Researcher: A phenylalanine on one of the target's helices has several antibody side chains gathered around it. The target is a helix-turn-helix domain-containing protein from Rhizobiaceae, and the binder is an Fv, numbered sequentially along each chain.

Target: MSAIAHIRKNIFVANQDEFASIAGVTQPTVSRWERGAGETMTLEQMARIRAEAEARGIVWNDRWFFEPPVTEAAQ

Starting Fv: VH: QVKLQQSGAEFVKAGASVKLSCKTSGYIFTRRFIHWVKQSPGQGLEWIGEINPRLGTINYNQKFKGKATLTVDKSSSTAYMHLNSLTSEDSAVYYCTSIGFDHSSWGQGTTVTVSS VL: DIELTQSPLSLPVSLGDQASISCTSSQSLRFGKGINFLHWYLQKPGQSPKLLIYTASNRASGVPDRFSGSGSGTDFTLKISRVEAADLGIYFCSQSFGPSVTFGGGTKLEIK

In silico complex, binder last:
Amino acid sequence: MSAIAHIRKNIFVANQDEFASIAGVTQPTVSRWERGAGETMTLEQMARIRAEAEARGIVWNDRWFFEPPVTEAAQ
Amino acid sequence: QVKLQQSGAEFVKAGASVKLSCKTSGYIFTRRFIHWVKQSPGQGLEWIGEINPRLGTINYNQKFKGKATLTVDKSSSTAYMHLNSLTSEDSAVYYCTSIGFDHSSWGQGTTVTVSS
Amino acid sequence: DIELTQSPLSLPVSLGDQASISCTSSQSLRFGKGINFLHWYLQKPGQSPKLLIYTASNRASGVPDRFSGSGSGTDFTLKISRVEAADLGIYFCSQSFGPSVTFGGGTKLEIK
Repeated sequence: MSAIAHIRKNIFVANQDEFASIAGVTQPTVSRWERGAGETMTLEQMARIRAEAEARGIVWNDRWFFEPPVTEAAQ
Repeated sequence: QVKLQQSGAEFVKAGASVKLSCKTSGYIFTRRFIHWVKQSPGQGLEWIGEINPRLGTINYNQKFKGKATLTVDKSSSTAYMHLNSLTSEDSAVYYCTSIGFDHSSWGQGTTVTVSS
Repeated sequence: DIELTQSPLSLPVSLGDQASISCTSSQSLRFGKGINFLHWYLQKPGQSPKLLIYTASNRASGVPDRFSGSGSGTDFTLKISRVEAADLGIYFCSQSFGPSVTFGGGTKLEIK
């Protein structure tokens, strides 16, 4: 699963249309990101996604744009 | 305004343990990862790890796995780092930080001095 | 881990000089076509590090335009066009691209 698909599906639990609105793009752009073009995101788009996560009370780590979260328990 | 207030200096003997604290304010504690960074005297910076303050899950720098233990207390908006089995190699300034790709906020640092 | 190598380790200058600091990464820090997750910090004596430059070339809030960053992939440069007394301290590069955050060894900017 791509990093951006993980953000959409598991962190936001959003469909592609909703996630497109969050990032300030179109649904086809989200689809392209998830098929391997995620490295075309701009800093502005990344900042919009982070701001919405914070508004929803979702903890955020900027590393998630490059790498899906590790689901290990605290040790 | 984001603030990270760290606990005071520690003077401890080799073999002992210490627990450092980092109290945050100016943002909602459960929204941002807390990182810990070591700065040895006259040396560079080493990232120790990061903790998810909501879930308590941790990503350690492998070098510090077993040496450092990160925890949080959500009710007091405070992060903690426990260092065990201290040696002179652990004498350093320790920072807690909130780091993003376009911002960072650092505590003032806590000096740990380990004597034999 | 992604290793960062800074040079020089010590950079003596006179006030008003230009200064240039290099950071080389063991792996590319480039995300896509234009974003490099390489950052520069200044630690003044007795203070915590403060962010100067993020993503190779963007000045953080309040940072004067005499500071500039450049580079891409593995090779990055911080330049100070006219060094002032307030610029003295230790400069670190840092990367946030890999699974662990890492820092360069530091460059001490000091008066001759």

Modeller: That is target F66, met by light F31, F37 and F97. Every structure and binding effect here is computed, not measured. Binder residues are labelled heavy or light, and unlabelled ones are the target's. The template is the best design so far.

Researcher: Take heavy R31->K/heavy R54->L/light S100->P. The arginines hydrogen-bond to the backbone at E54 and G57 respectively, and the serine grazes R63. Is this a better binder?

Modeller: No, it is predicted to be far poorer. No reliable pose emerges, though losing both guanidinium groups may cost those backbone bonds.

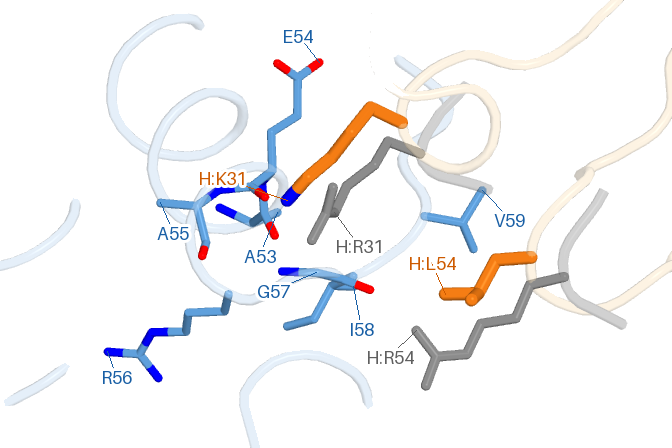
Heavy R31->K/R54->L laid onto the template's pose near E54, G57 and V59, with old side chains gray, new ones orange and the target blue. Throughout, dashed lines are the polar contacts of just the one model drawn; the text counts only contacts that most of the models share.

Researcher: In light F37->L/P99->A/S100->P, the ring rests on F66, the proline brushes R63 and E67, and the serine R63. Should affinity increase?

Modeller: No, a decrease is expected. The binding geometry is uncertain, so contacts cannot explain it.

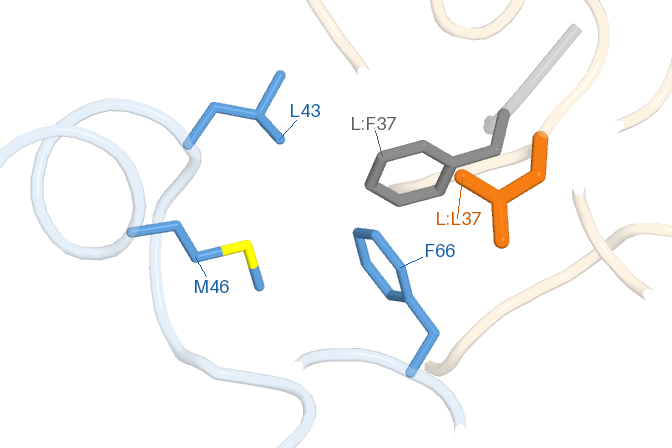
Light F37->L beside L43, M46 and F66.

Researcher: How would binding shift with light G32->S/F97->L/P99->A? The glycine skims E39, the ring lies against F66, and the proline is near R63 and E67.

Modeller: It would likely weaken. There is no dependable pose, but leucine may cover F66 less well than a flat ring does.

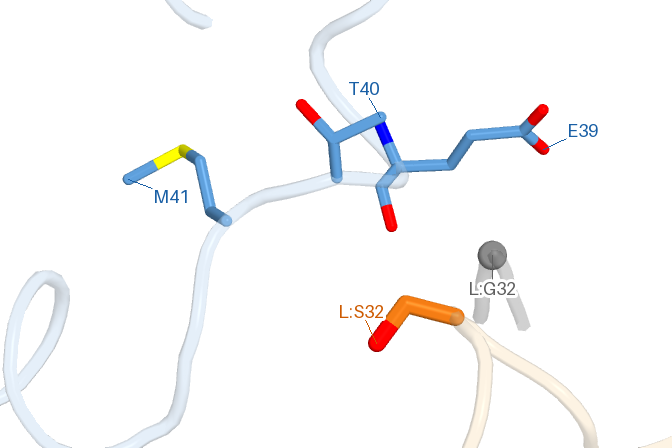
Light G32->S beside E39, T40 and M41.

Researcher: Is heavy R31->Q/heavy P53->A/light F37->Y enhancing or reducing? These residues meet E54, V59 and F66, respectively.

Modeller: It is expected to reduce affinity. The placement is unresolved, although removing a positive charge beside acidic E54 could contribute.

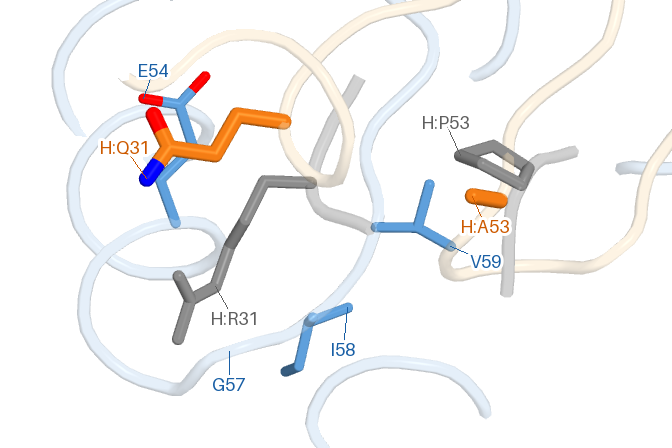
Heavy R31->Q/P53->A laid onto the template's pose near E54 and V59.

Researcher: Say we make heavy F33->I/heavy G56->E/light V101->T. Only the phenylalanine has steady contacts, spanning V59, W60, N61 and W64. Gain, loss or no real change?

Modeller: A predicted loss. Light T101 hydrogen-bonds to R63, but heavy I33 reaches only V59. Heavy R31 loses its backbone bond to W60, and heavy R32 its salt bridge to E54. A broad ring probably helps seat that whole loop.

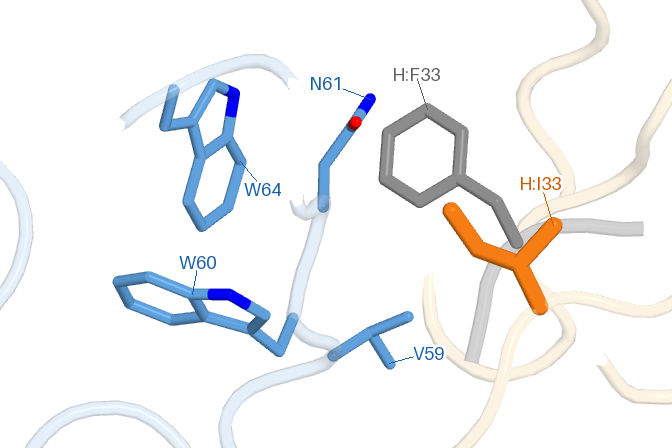
Heavy F33->I beside V59, W60, N61 and W64.

Researcher: Does light F37->I/S96->Y/S100->P make a better binder? The ring contacts F66, while the serines only graze F66 and R63, respectively.

Modeller: Yes, it is predicted to bind better, and it becomes the template. Light I37 keeps the F66 contact, and light P100 has no steady partner. Light Y96 hydrogen-bonds to N61 and lies against D62 and R63, while light G98 loses a backbone bond to R63. The tyrosine plausibly fills space serine leaves empty, though no edit is isolated.

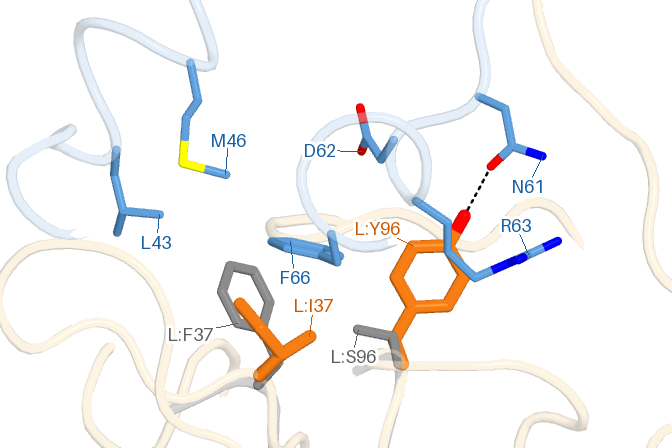
Light S96->Y/F37->I near N61, D62, R63 and F66.

Researcher: Should heavy G100->R/light K33->D/light Y96->D raise affinity? The glycine skims D62, the lysine pairs backbones with E39, and the tyrosine covers N61 through R63.

Modeller: No, a large decrease is expected. No pose is trustworthy, but both aspartates would sit near target acids, which may repel them.

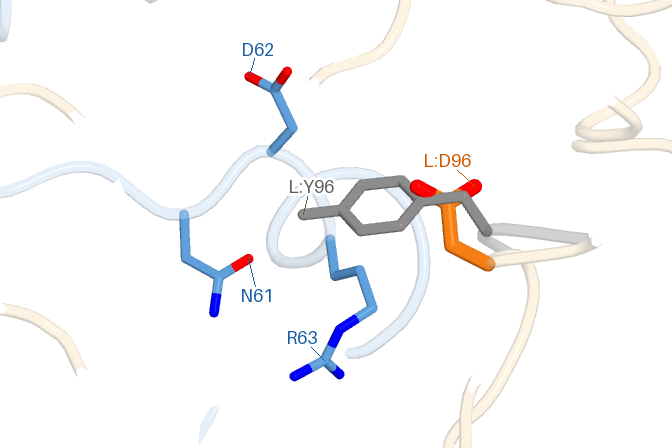
Light Y96->D laid onto the template's pose by N61, D62 and R63.

Researcher: What shift follows heavy T30->K/G100->S/F101->D? The first two brush V59 and D62. The phenylalanine, in CDR-H3, nestles among L43, M46, A47, R50, D62, F65 and F66.

Modeller: Binding would likely weaken sharply. The complex has no convincing arrangement, perhaps because a largely greasy pocket is a costly place for a carboxylate.

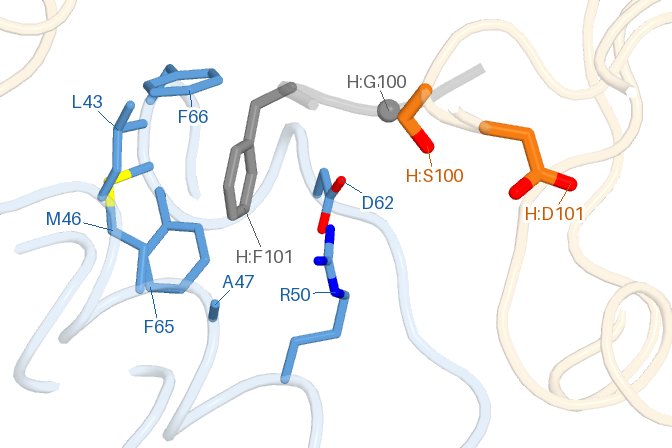
Heavy F101->D/G100->S laid onto the template's pose near M46, D62 and F65.

Researcher: Is heavy E50->D/heavy F101->V/light G32->A enhancing or reducing? The glutamate bonds to N61 and R63, the ring fills that pocket, and the glycine skirts G38 through T40.

Modeller: It is expected to be strongly reducing. Without a settled pose I can only infer that both shortened heavy side chains fall short of their partners.

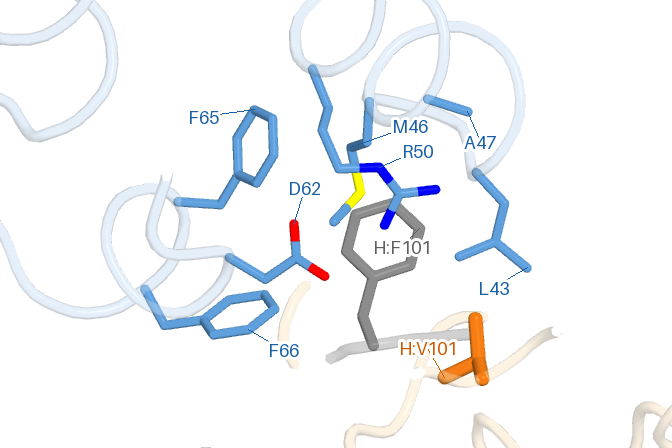
Heavy F101->V laid onto the template's pose among L43, M46 and F65.

Researcher: Gain or loss with heavy T30->A/heavy N52->F/light G98->A? The threonine grazes V59, the asparagine rests on it, and the glycine has no steady partner.

Modeller: A large predicted loss. Heavy F52 still meets V59, and heavy Y27 gains a bond to E54. However, heavy F33 loses V59 and W64, and heavy R31 its W60 backbone bond. The added ring may crowd its neighbours out.

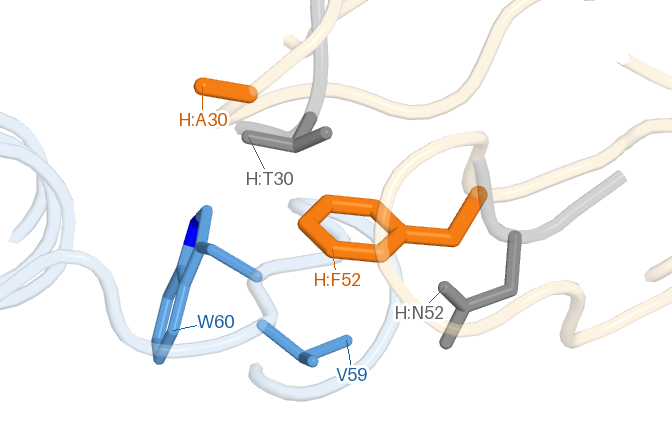
Heavy N52->F/T30->A beside V59 and W60.

Researcher: Is light K33->N/I37->F/Y96->S a better binder? These residues meet the E39 backbone, F66, and N61 through R63, respectively.

Modeller: No, it is predicted to be much poorer, with no firm pose. It reverses two adopted edits, which suggests they matter, but the asparagine confounds that reading.

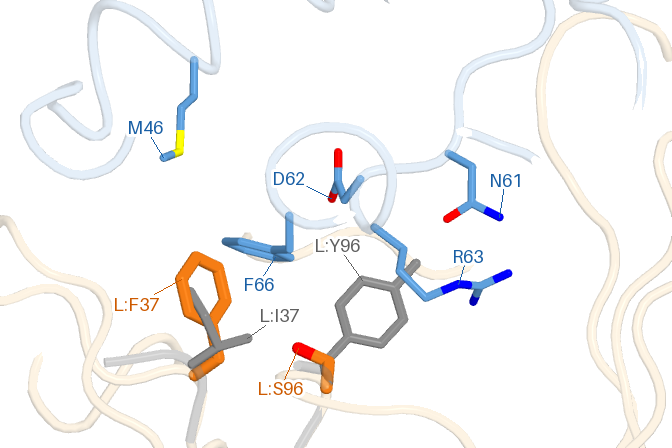
Light Y96->S/I37->F near N61, D62, R63 and F66.

Researcher: Should light G32->S/G98->K/P99->A increase affinity? The first glycine skirts G38 through T40, the second has no steady contact, and the proline leans on R63 and E67.

Modeller: Yes, a large increase is expected, and this becomes the template. Light S32 touches E39 and hydrogen-bonds to the M41 backbone. Light K98 lies against E67, which the backbone of light A99 now bonds to, using an amide hydrogen that proline lacks. Light R30 gains a salt bridge to E39, and light Y96 trades its N61 bond for contact with F66. Both light loops seem better anchored. The same serine and alanine lose earlier alongside light F97->L on another template, so context appears to matter.

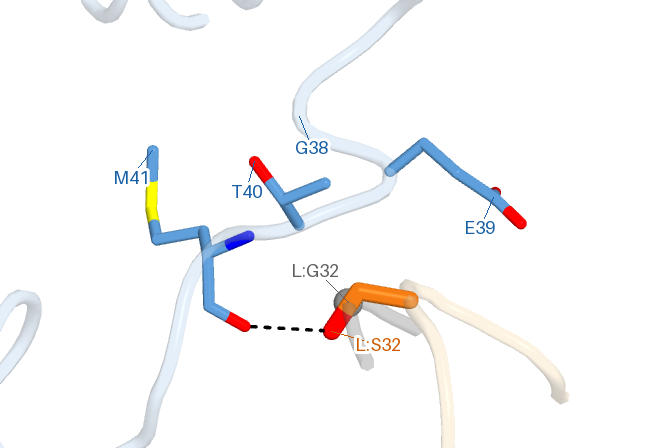
Light G32->S beside G38, E39, T40 and M41.

Researcher: How would heavy F33->Y/light F31->H/light S32->R shift binding? The heavy ring spans V59 to W64, the light ring meets M41, M46, F65 and F66, and the serine holds E39 and M41.

Modeller: It would likely weaken. Heavy Y33 keeps the same partners, but light H31 retains only F66. Light R32 reaches T40 and the W33 backbone instead, while light R30 and K33 lose their bonds to E39. A more polar ring and a bulkier neighbour probably unseat CDR-L1.

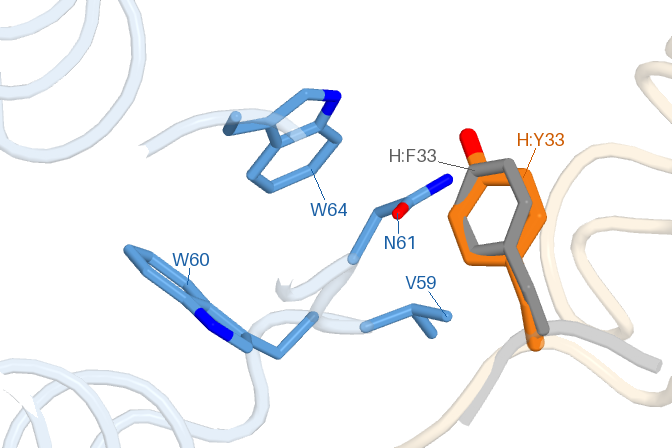
Heavy F33->Y beside V59, W60, N61 and W64.

Researcher: Is heavy R31->G/R32->Y/F101->M enhancing or reducing? Both arginines meet E54, the second through a salt bridge, and the ring occupies the M46 pocket.

Modeller: It is expected to reduce affinity greatly. Heavy G31 keeps the W60 backbone bond and heavy Y32 rests on R50, but neither engages E54. Heavy M101 picks up F66 while losing A47, R50 and F65. Lost charge pairing and looser packing may both count.

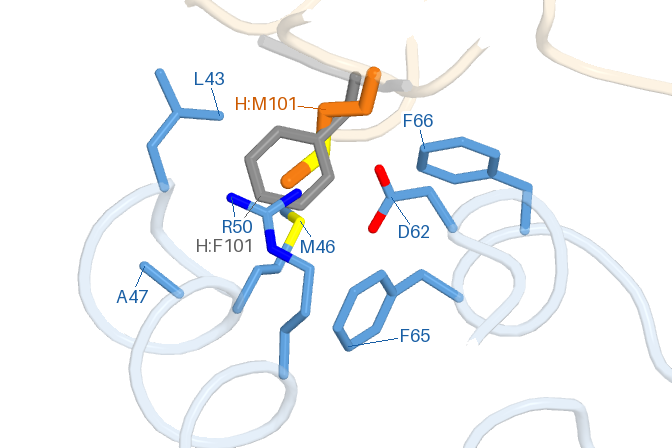
Heavy F101->M among L43, M46, D62 and F66.

Researcher: Gain or loss with heavy F33->Y/heavy I58->V/light A99->D? The ring spans V59 to W64, the isoleucine grazes E72, and the alanine's backbone bonds to E67.

Modeller: No real change is predicted, so the template stays. Heavy Y33 again preserves the ring's contacts. Light D99 keeps the backbone bond and adds a salt bridge to R63, whose benefit may be offset by acidic E67 nearby.

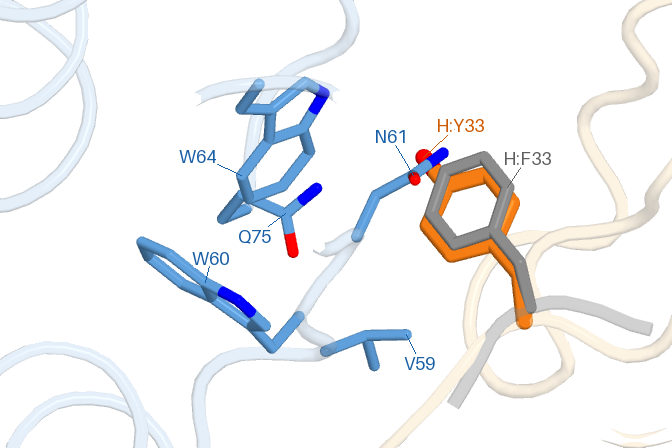
Heavy F33->Y near V59, W60, N61, W64 and Q75.

Researcher: Does heavy N52->G/heavy F101->H/light K98->R make a better binder? These residues contact V59, the M46 pocket and E67, respectively.

Modeller: No, a poorer one is predicted. Heavy G52 scarcely reaches V59, and light R98 bonds to the F66 backbone. Heavy H101 adds a hydrogen bond to D62 and touches F66, but gives up L43, A47, R50 and F65. New polar bonds apparently do not repay the lost packing.

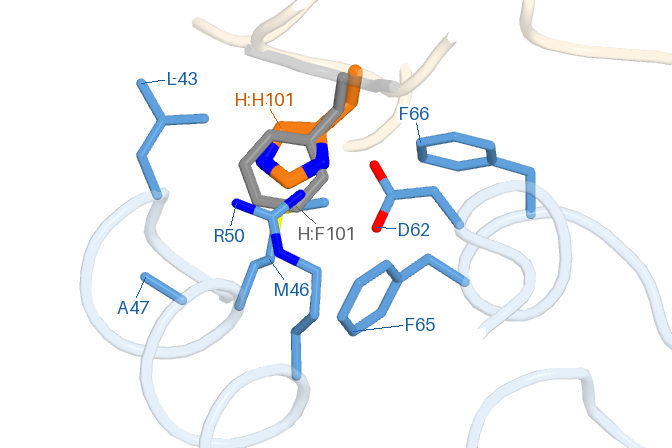
Heavy F101->H among M46, D62 and F66.

Researcher: Should heavy F101->Y/light F31->P/light I37->P raise affinity? The heavy ring fills the pocket, the light ring covers M41, M46, F65 and F66, and the isoleucine meets F66.

Modeller: No, a large decrease is expected. Heavy Y101 stays in the pocket and bonds to the A47 backbone, and light P37 still meets F66. But light P31 has no steady contact, the binder shifts, and light S32 lets go of E39 and M41. The prolines may distort CDR-L1, so the tyrosine cannot be judged alone.

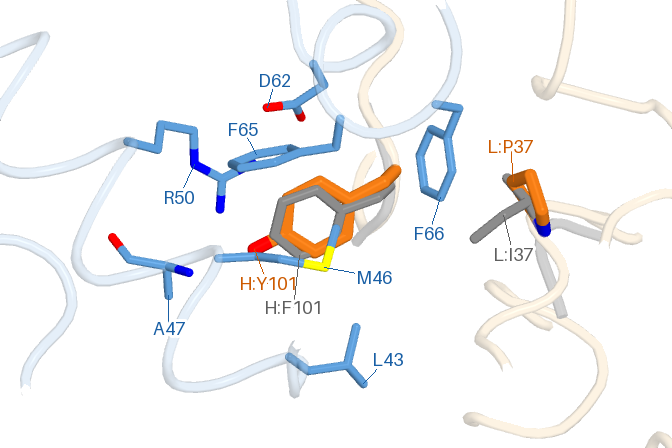
Heavy F101->Y/light I37->P near L43, M46, A47 and F66.

Researcher: How would binding shift with heavy R54->K/light I35->G/light I37->P? The arginine now only brushes V59, the first isoleucine covers T42 and L43, and the second meets F66.

Modeller: It would likely weaken. Heavy K54 rests on V59 and light P37 on F66, but light G35 has no steady contact. Light F31 loses M41, and light R30 its E39 salt bridge. Removing a hydrophobic support probably loosens the loop.

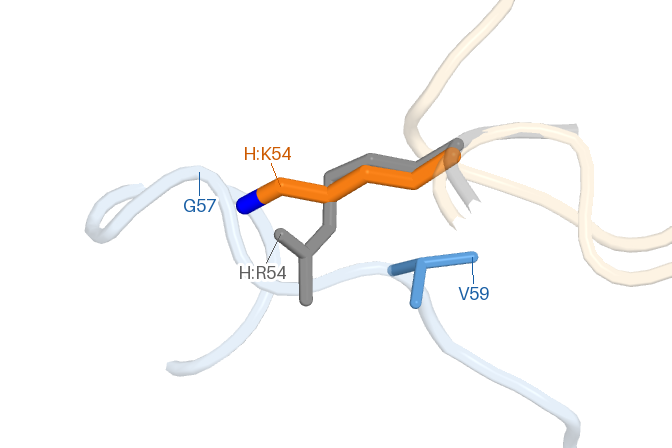
Heavy R54->K beside G57 and V59.

Researcher: Which design comes out best overall?

Modeller: The one carrying light G32->S/F37->I/S96->Y/G98->K/P99->A/S100->P, with the heavy chain unchanged. It is predicted to bind far better than the start, through a confidently modelled interface.

Final Fv: VH: QVKLQQSGAEFVKAGASVKLSCKTSGYIFTRRFIHWVKQSPGQGLEWIGEINPRLGTINYNQKFKGKATLTVDKSSSTAYMHLNSLTSEDSAVYYCTSIGFDHSSWGQGTTVTVSS VL: DIELTQSPLSLPVSLGDQASISCTSSQSLRFSKGINILHWYLQKPGQSPKLLIYTASNRASGVPDRFSGSGSGTDFTLKISRVEAADLGIYFCSQYFKAPVTFGGGTKLEIK

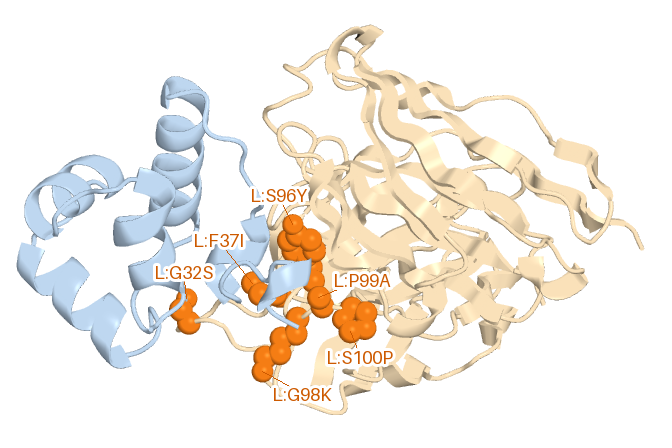
The final complex, with the target pale blue, the binder pale orange and side chains that differ from the start as orange spheres.

Researcher: What does this target want from a binder?

Modeller: The predictions favor an aromatic core, with phenylalanine at heavy 101 in the M46 pocket and phenylalanine or tyrosine at heavy 33, across V59 to W64. Around F66 they favor light F31, I37, Y96 and F97, with light I35 covering L43.

At the rim, they favor complementary charges, with heavy R31 and R32 at E54, heavy E50 at R63, heavy D102 at R50, light R30 at E39 and light K98 at E67. Small residues at light 32 and 99 supply hydrogen bonds to M41 and E67.

They disfavor shrinking the core rings or putting charge in their place, a bulky ring at heavy 52, and prolines in CDR-L1. Since the edits come in groups, each single-position preference remains an inference.